F71, an aromatic residue on a strand of the Acinetobacter baumannii endoribonuclease YbeY, lies in a site that mixes greasy side chains with acidic ones. The binder facing it is a 65-residue miniprotein with two helices. Every structure and binding change here is a computed prediction rather than an observation.

Target: MKISLSLQQDFQSPELELKRAQLKKIIETTLRHVGYKEDCEIGIACVDLEESHQLNLQYREKDKPTNALSFPSDIPEEVLPMLDALPLGDLVICIPVVLQEALEQKKTAQNHFAHLLVHGVLHLLGYDHETSDEDAEEMEGLEIEILAKLNIANPYQE

Starting binder: MKNPLVERLISQFNALDRILEKLEKKMKDDPEYIEAKDLEDYNLVVEVREEIKEKIDALVEKYEQ

The two are predicted to dock like this:
Amino acid sequence: MKISLSLQQDFQSPELELKRAQLKKIIETTLRHVGYKEDCEIGIACVDLEESHQLNLQYREKDKPTNALSFPSDIPEEVLPMLDALPLGDLVICIPVVLQEALEQKKTAQNHFAHLLVHGVLHLLGYDHETSDEDAEEMEGLEIEILAKLNIANPYQE
Amino acid sequence: MKNPLVERLISQFNALDRILEKLEKKMKDDPEYIEAKDLEDYNLVVEVREEIKEKIDALVEKYEQ
Repeated sequence: MKISLSLQQDFQSPELELKRAQLKKIIETTLRHVGYKEDCEIGIACVDLEESHQLNLQYREKDKPTNALSFPSDIPEEVLPMLDALPLGDLVICIPVVLQEALEQKKTAQNHFAHLLVHGVLHLLGYDHETSDEDAEEMEGLEIEILAKLNIANPYQE
Repeated sequence: MKNPLVERLISQFNALDRILEKLEKKMKDDPEYIEAKDLEDYNLVVEVREEIKEKIDALVEKYEQ
């Protein structure tokens, strides 16, 4: 499986060093866990509070920053076989919110970011935690299992 | 100004454009082997590319106002 990662770091913090190889490992572990074996493309943009706020307002109608936004590919299913790699879409991750949440939840910034990345990839694949309690439990269960493969503790028990 | 969503849509537009180039080359180089599915695929990709271009144009205009 080849993962083409487009990483745009409009905001960086010394408290959270992001390495391409580690991000690709997290993404690959997530994809393999749910049965994907195909080559994939994914974009990750690391942004500040203002950019997160603007995007969250524009696309979700929420007037505040948020930790992560998922933007699935607009390519219809009929076109996907013609592409060399599956376009999963893009994740926009607000680094200041990640750092604040990690502090509040007593987690390392790296582990909290990894959880949000797993969560975002599952969203790009069509999993949803907002439609029912059963869907939220399924998605959380996947996250726990995937993070365990990455040697990261269950984020929902701490 | 680099809006990551505009950049994503531009990347998708370019990927679709590459598919069209491949299909056009096939039709030009091997016209005797053009199948009905090749024409259906071509028309579908043209339609999707136009939809993505409309989304790009709408986002660019909104940021300019």

Each mutant is compared with the reference, the best design so far.

## E64L

What does leucine do at the end of the binder's second helix? E64L leaves the ranking about the same. Neither side chain keeps a steady contact with the target.

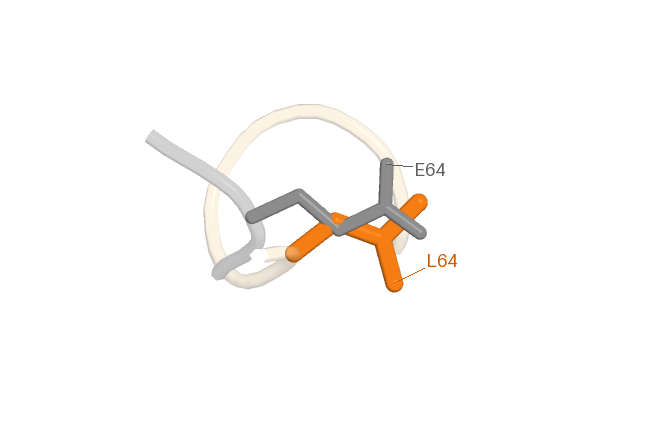
E64L with the old binder overlaid on the new pose, old side chain gray and new orange; target residues, blue in close-ups, are too distant to appear. In every panel, a dashed line is a polar contact in that particular model; the text counts only contacts that most of the models share.

## N3S+L5I+L44G

How does N3S+L5I+L44G fare? It ranks lower, and its pose is uncertain. In the reference, binder L5 rests against target Y59 and F71, L44 meets target E78 and V79, and N3 has no steady partner. Disturbing both leucines may be costly, but the edits cannot be separated.

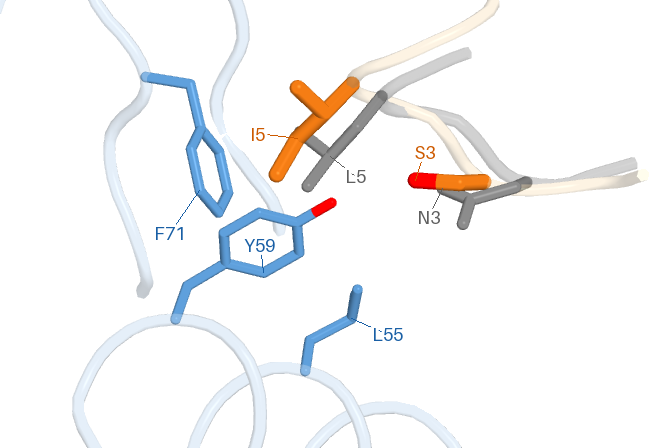
L5I and N3S with target L55, Y59 and F71.

## R8M+Q12I+L59F

Does the more hydrophobic R8M+Q12I+L59F make a difference? Predicted binding hardly changes. Binder position 8 trades its salt bridge to target D90 for packing around E41, I42, P87 and G89. I12 keeps target I75 and adds P87, while F59 settles against target Y59. These gains may offset the lost bridge and some lost packing elsewhere.

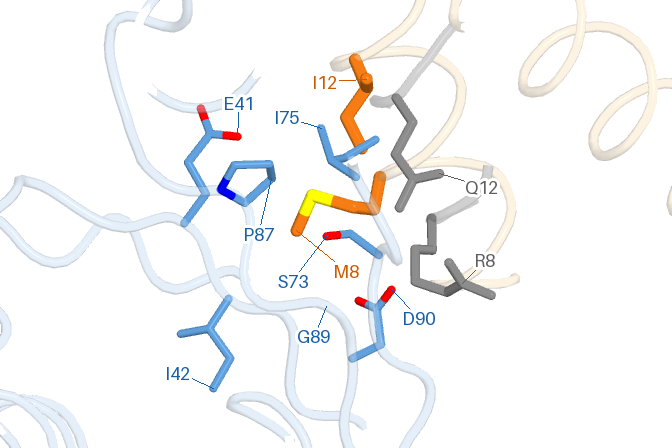
R8M and Q12I with target E41, I75, P87 and D90.

## Q12M

What about Q12M alone, in the first helix? It ranks level with the reference. Methionine reaches beyond target I75 to L83 and P87, but binder L16 loses I75 and V45 loses V79, so packing seems merely redistributed.

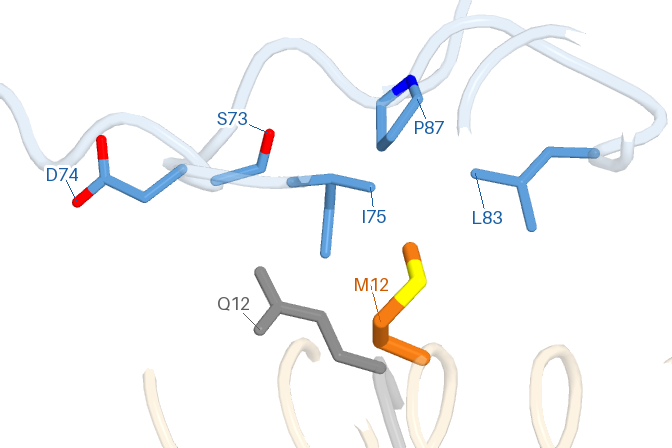
Q12M with target I75, L83 and P87.

## K22T

What happens with K22T, farther along that helix? The edit is computed to be neutral. Lysine only grazes target D84 in this reference, and threonine has no steady contact, so little is given up.

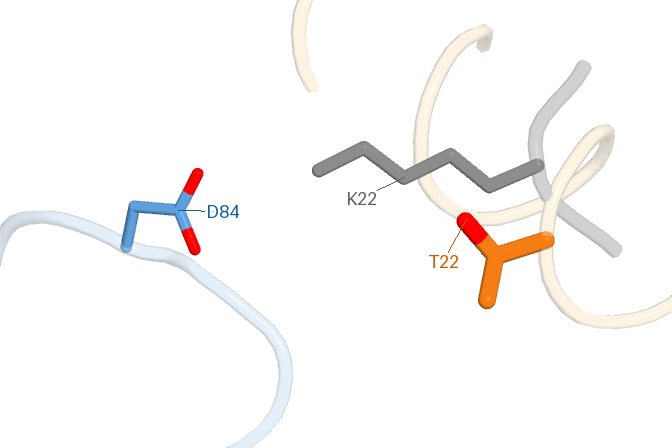
K22T with target D84.

## Y63L

How does Y63L, near the binder's C-terminus, compare? It is predicted to improve binding and becomes the reference. Tyrosine's hydrogen bond to target Q58 gives way to a light touch. Meanwhile, binder R8 gains packing on target F71 and hydrogen bonds to the backbone of F71 and P72. The smaller residue may let the binder seat differently, with the benefit arising elsewhere.

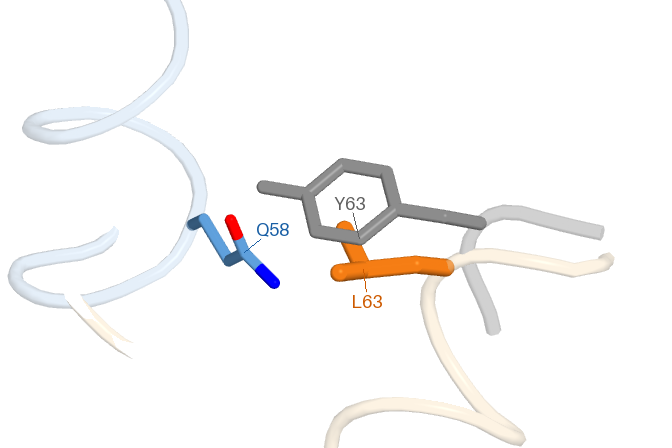
Y63L with target Q58.

## L5V

What comes of shortening a first-helix side chain with L5V? The mutant ranks lower. Leucine spans target L55, Y59 and F71, whereas valine keeps only the aromatics, and binder Q12 loses a hydrogen bond to target D74. Valine probably fits this hydrophobic patch less fully.

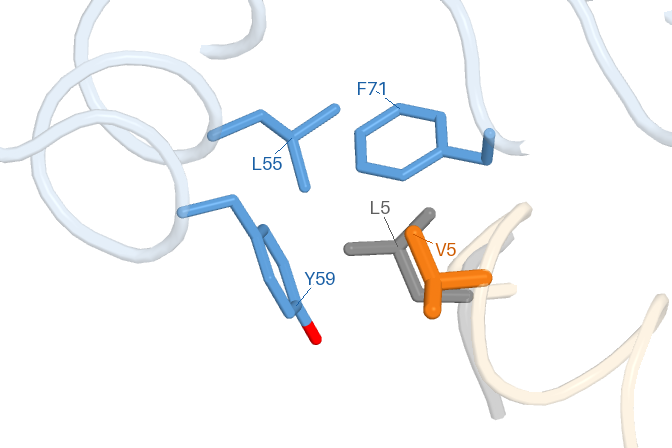
L5V with target L55, Y59 and F71.

## L59H

And L59H, on the second helix? It is computed to be strongly unfavorable. Leucine just brushes target Q58 and Y59, while histidine packs and hydrogen-bonds with Y59. However, binder L5 loses target L55, and Q12 loses a hydrogen bond to D74. Since phenylalanine was tolerated here in an earlier combination, polarity is a likelier problem than size.

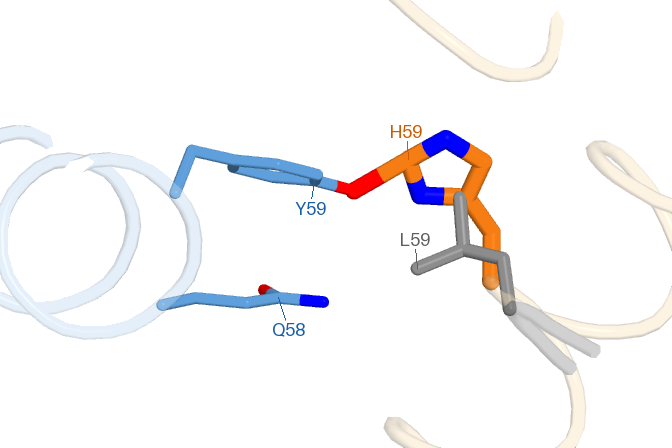
L59H with target Q58 and Y59.

## K2I

Does K2I matter, out in the N-terminal loop? It ranks far lower. A faint contact with target Q8 becomes a faint one with E51, which explains little. More telling, perhaps, binder L5 comes away from target L55 and F71, and Q12 swaps a hydrogen bond with D74 for one with S73.

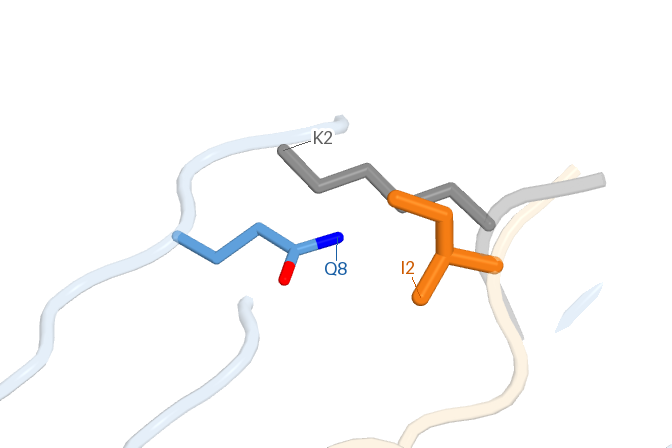
K2I with target Q8.

## I52Y

What does an aromatic ring bring in I52Y? It is predicted to impair binding severely. Isoleucine on the second helix leans on target D74; tyrosine hydrogen-bonds to it and packs against I75. But binder R8 loses its hold on target F71 and P72, suggesting that the ring disrupts a more valuable arrangement.

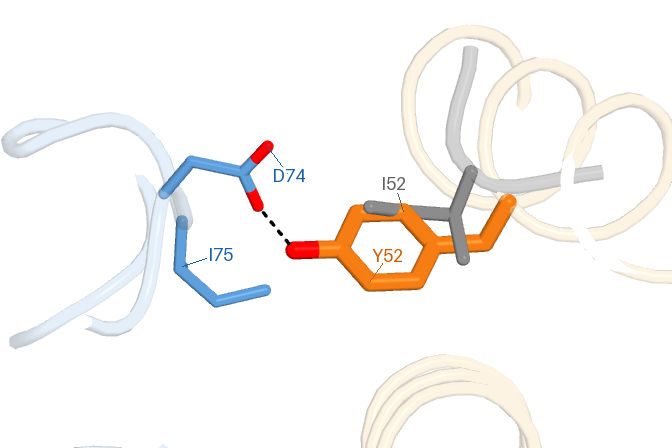
I52Y with target D74 and I75.

## I19L

Does the isomer swap I19L register? It ranks higher and is carried forward. Both side chains lie against target M82 and L83. Binder P4 gains target L55, while L44 and V45 shed some packing. The contacts offer no clear explanation, though leucine generally suits a helix better.

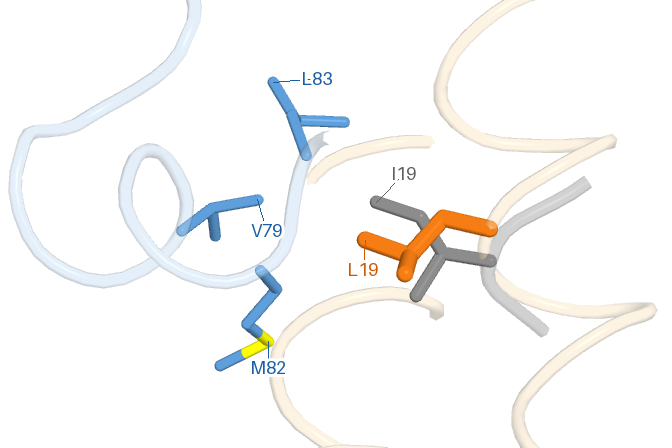
I19L with target V79, M82 and L83.

## Q12R+K62G+L63I

Where does Q12R+K62G+L63I land? It is computed to be unfavorable, and the pose shifts. Binder Q12 hydrogen-bonds to the side chain and backbone of target D74, whereas arginine turns to S73 and a salt bridge with D90. Positions 62 and 63 lose their light touch on target Q58, and R8 leaves F71. No single edit can be blamed.

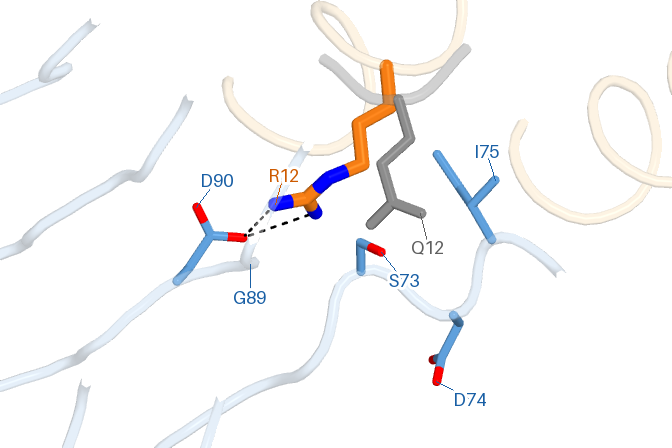
Q12R with target S73, D74 and D90.

## K22Y+D41N+L44M

What is the effect of K22Y+D41N+L44M? Together they rank lower. Binder K22 now forms a salt bridge with target D84, which tyrosine cannot keep. N41 retains target M82, and M44 adds E78 to V79. The missing bridge is a plausible cause, although threonine was neutral before that bridge formed and these edits are not tested separately.

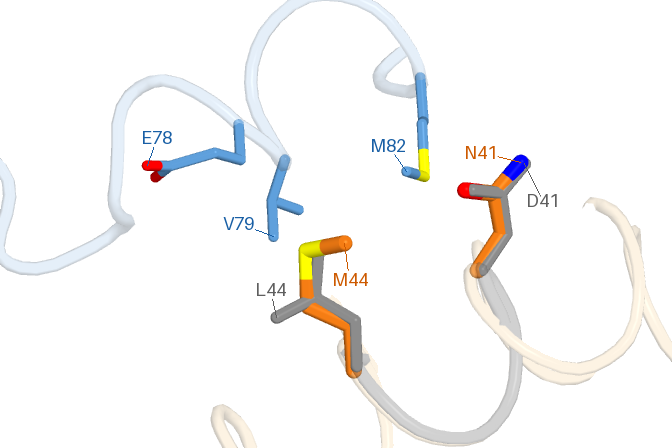
L44M and D41N with target E78, V79 and M82.

## E7Q

Does removing a first-helix charge with E7Q count? The ranking stays about where it is. Glutamate has no steady partner and glutamine merely skims target Q8, so the position looks peripheral.

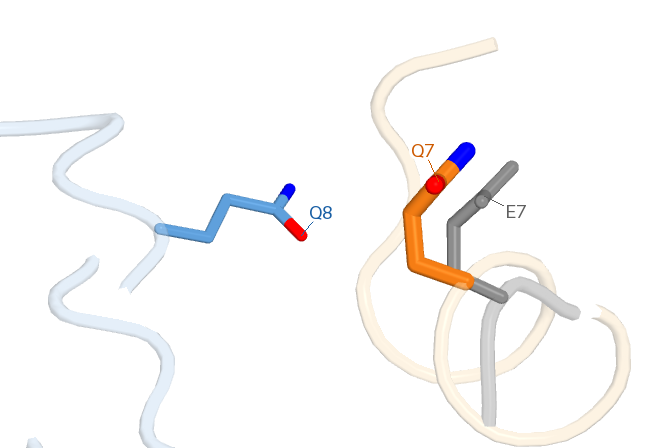
E7Q with target Q8.

## K2L+L5I+Q12K

How about K2L+L5I+Q12K? This mutant ranks far lower, with no reliable pose. In the reference, the backbone of binder K2 hydrogen-bonds to target Q8, L5 sits on L55 and F71, and Q12 holds D74. The result echoes the single edits at positions 2 and 5 without isolating a cause.

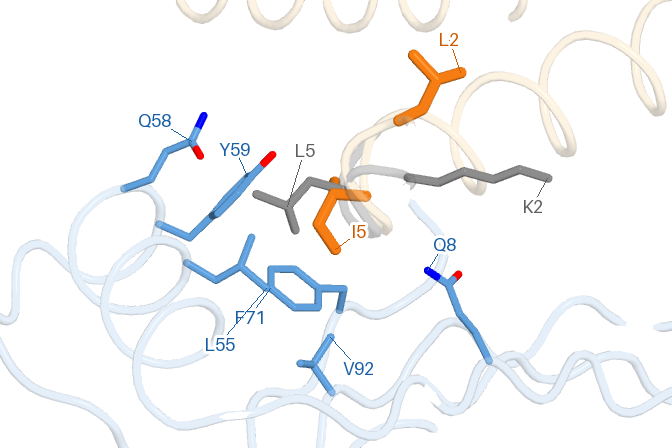
L5I and K2L with target Q8, L55, Y59 and F71.

## M1L+P4I+A15K

What follows from M1L+P4I+A15K? The combination is computed to be favorable and becomes the reference. Binder position 1 stays free, and I4 keeps target L55 but drops A45. Where alanine scarcely reached target L83, K15 packs against it and forms a salt bridge with E41. Binder N3 also gains a hydrogen bond to target Q58. Lysine suits this greasy and acidic spot, but the credit belongs to the set.

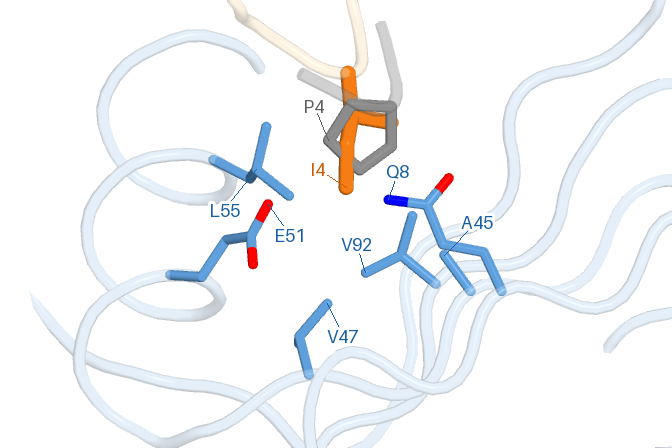
P4I with target A45, L55 and V92.

## V48A

What does trimming the second helix with V48A do? Predicted binding is essentially unchanged. Alanine still meets target P76, and binder L44 moves from target V79 to M82. A small side chain seems sufficient.

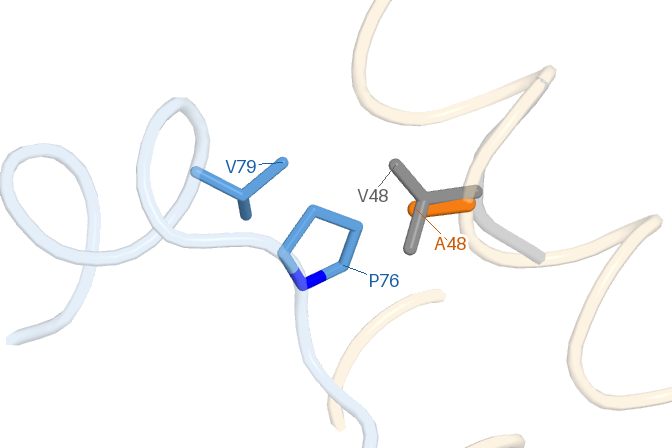
V48A with target P76 and V79.

## L63D

How is a negative charge received in L63D? The edit is predicted to impair binding. Leucine now packs against target Q58; aspartate makes no steady contact, and binder N3 loses its hydrogen bond to Q58 too. Leucine's particular shape and nonpolar surface may help hold this end in place.

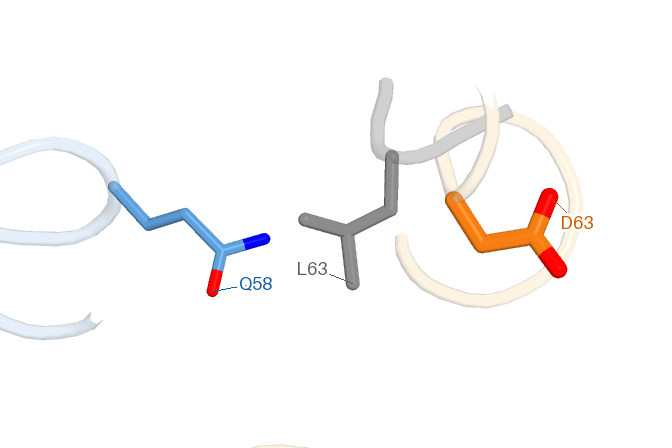
L63D with target Q58.

## L5Y

What about enlarging the side chain with L5Y? It ranks far lower. Tyrosine keeps target F71 but exchanges L55 for Y59. Binder I4 also loses L55, and N3 and L63 both lose Q58. With valine also unfavorable, the patch appears to select for leucine's shape.

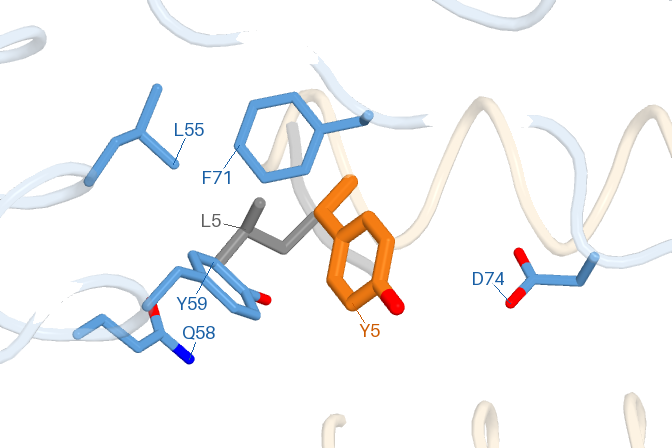
L5Y with target L55, Q58, Y59 and F71.

## What the target wants

The best design carries M1L+P4I+A15K+I19L+Y63L. It ranks far higher than the start, and its predicted interface is confident.

Final binder: LKNILVERLISQFNKLDRLLEKLEKKMKDDPEYIEAKDLEDYNLVVEVREEIKEKIDALVEKLEQ

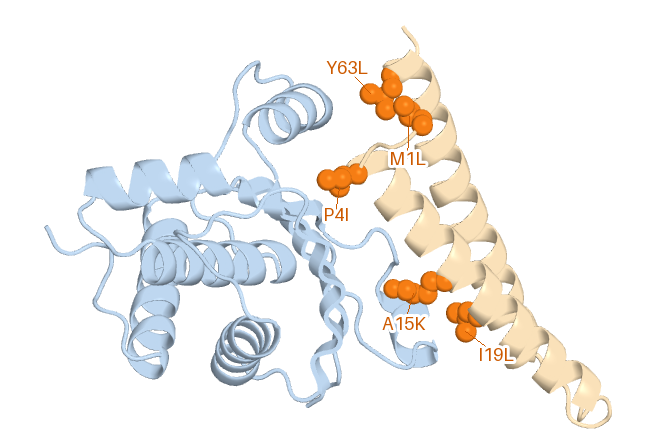
The final complex, target pale blue and binder pale orange, with changed side chains as orange spheres.

The predictions favor hydrophobic packing at both ends of the site. At one end, binder L5 covers target L55 and F71, supported by I4 on L55 and L63 on Q58. At the other, binder L19 meets target M82, while L44, V45 and a small residue at 48 cover the stretch from P76 to M82.

The target's acids are met by basic and polar side chains. Binder R8 bridges to target D74 and D90 and hydrogen-bonds to the backbone of F71 and P72. Binder Q12, I52 and K55 also gather around D74, while K15 pairs with target E41 and K22 with D84. Not all are shown to be essential, since hydrophobic replacements at 8 and 12 were neutral in the starting design.

The predictions argue against resizing binder L5, or placing isoleucine at 2, tyrosine at 52, histidine at 59 or aspartate at 63. A new hydrogen bond is not favored when it comes at the cost of the binder's hold on target L55 or F71.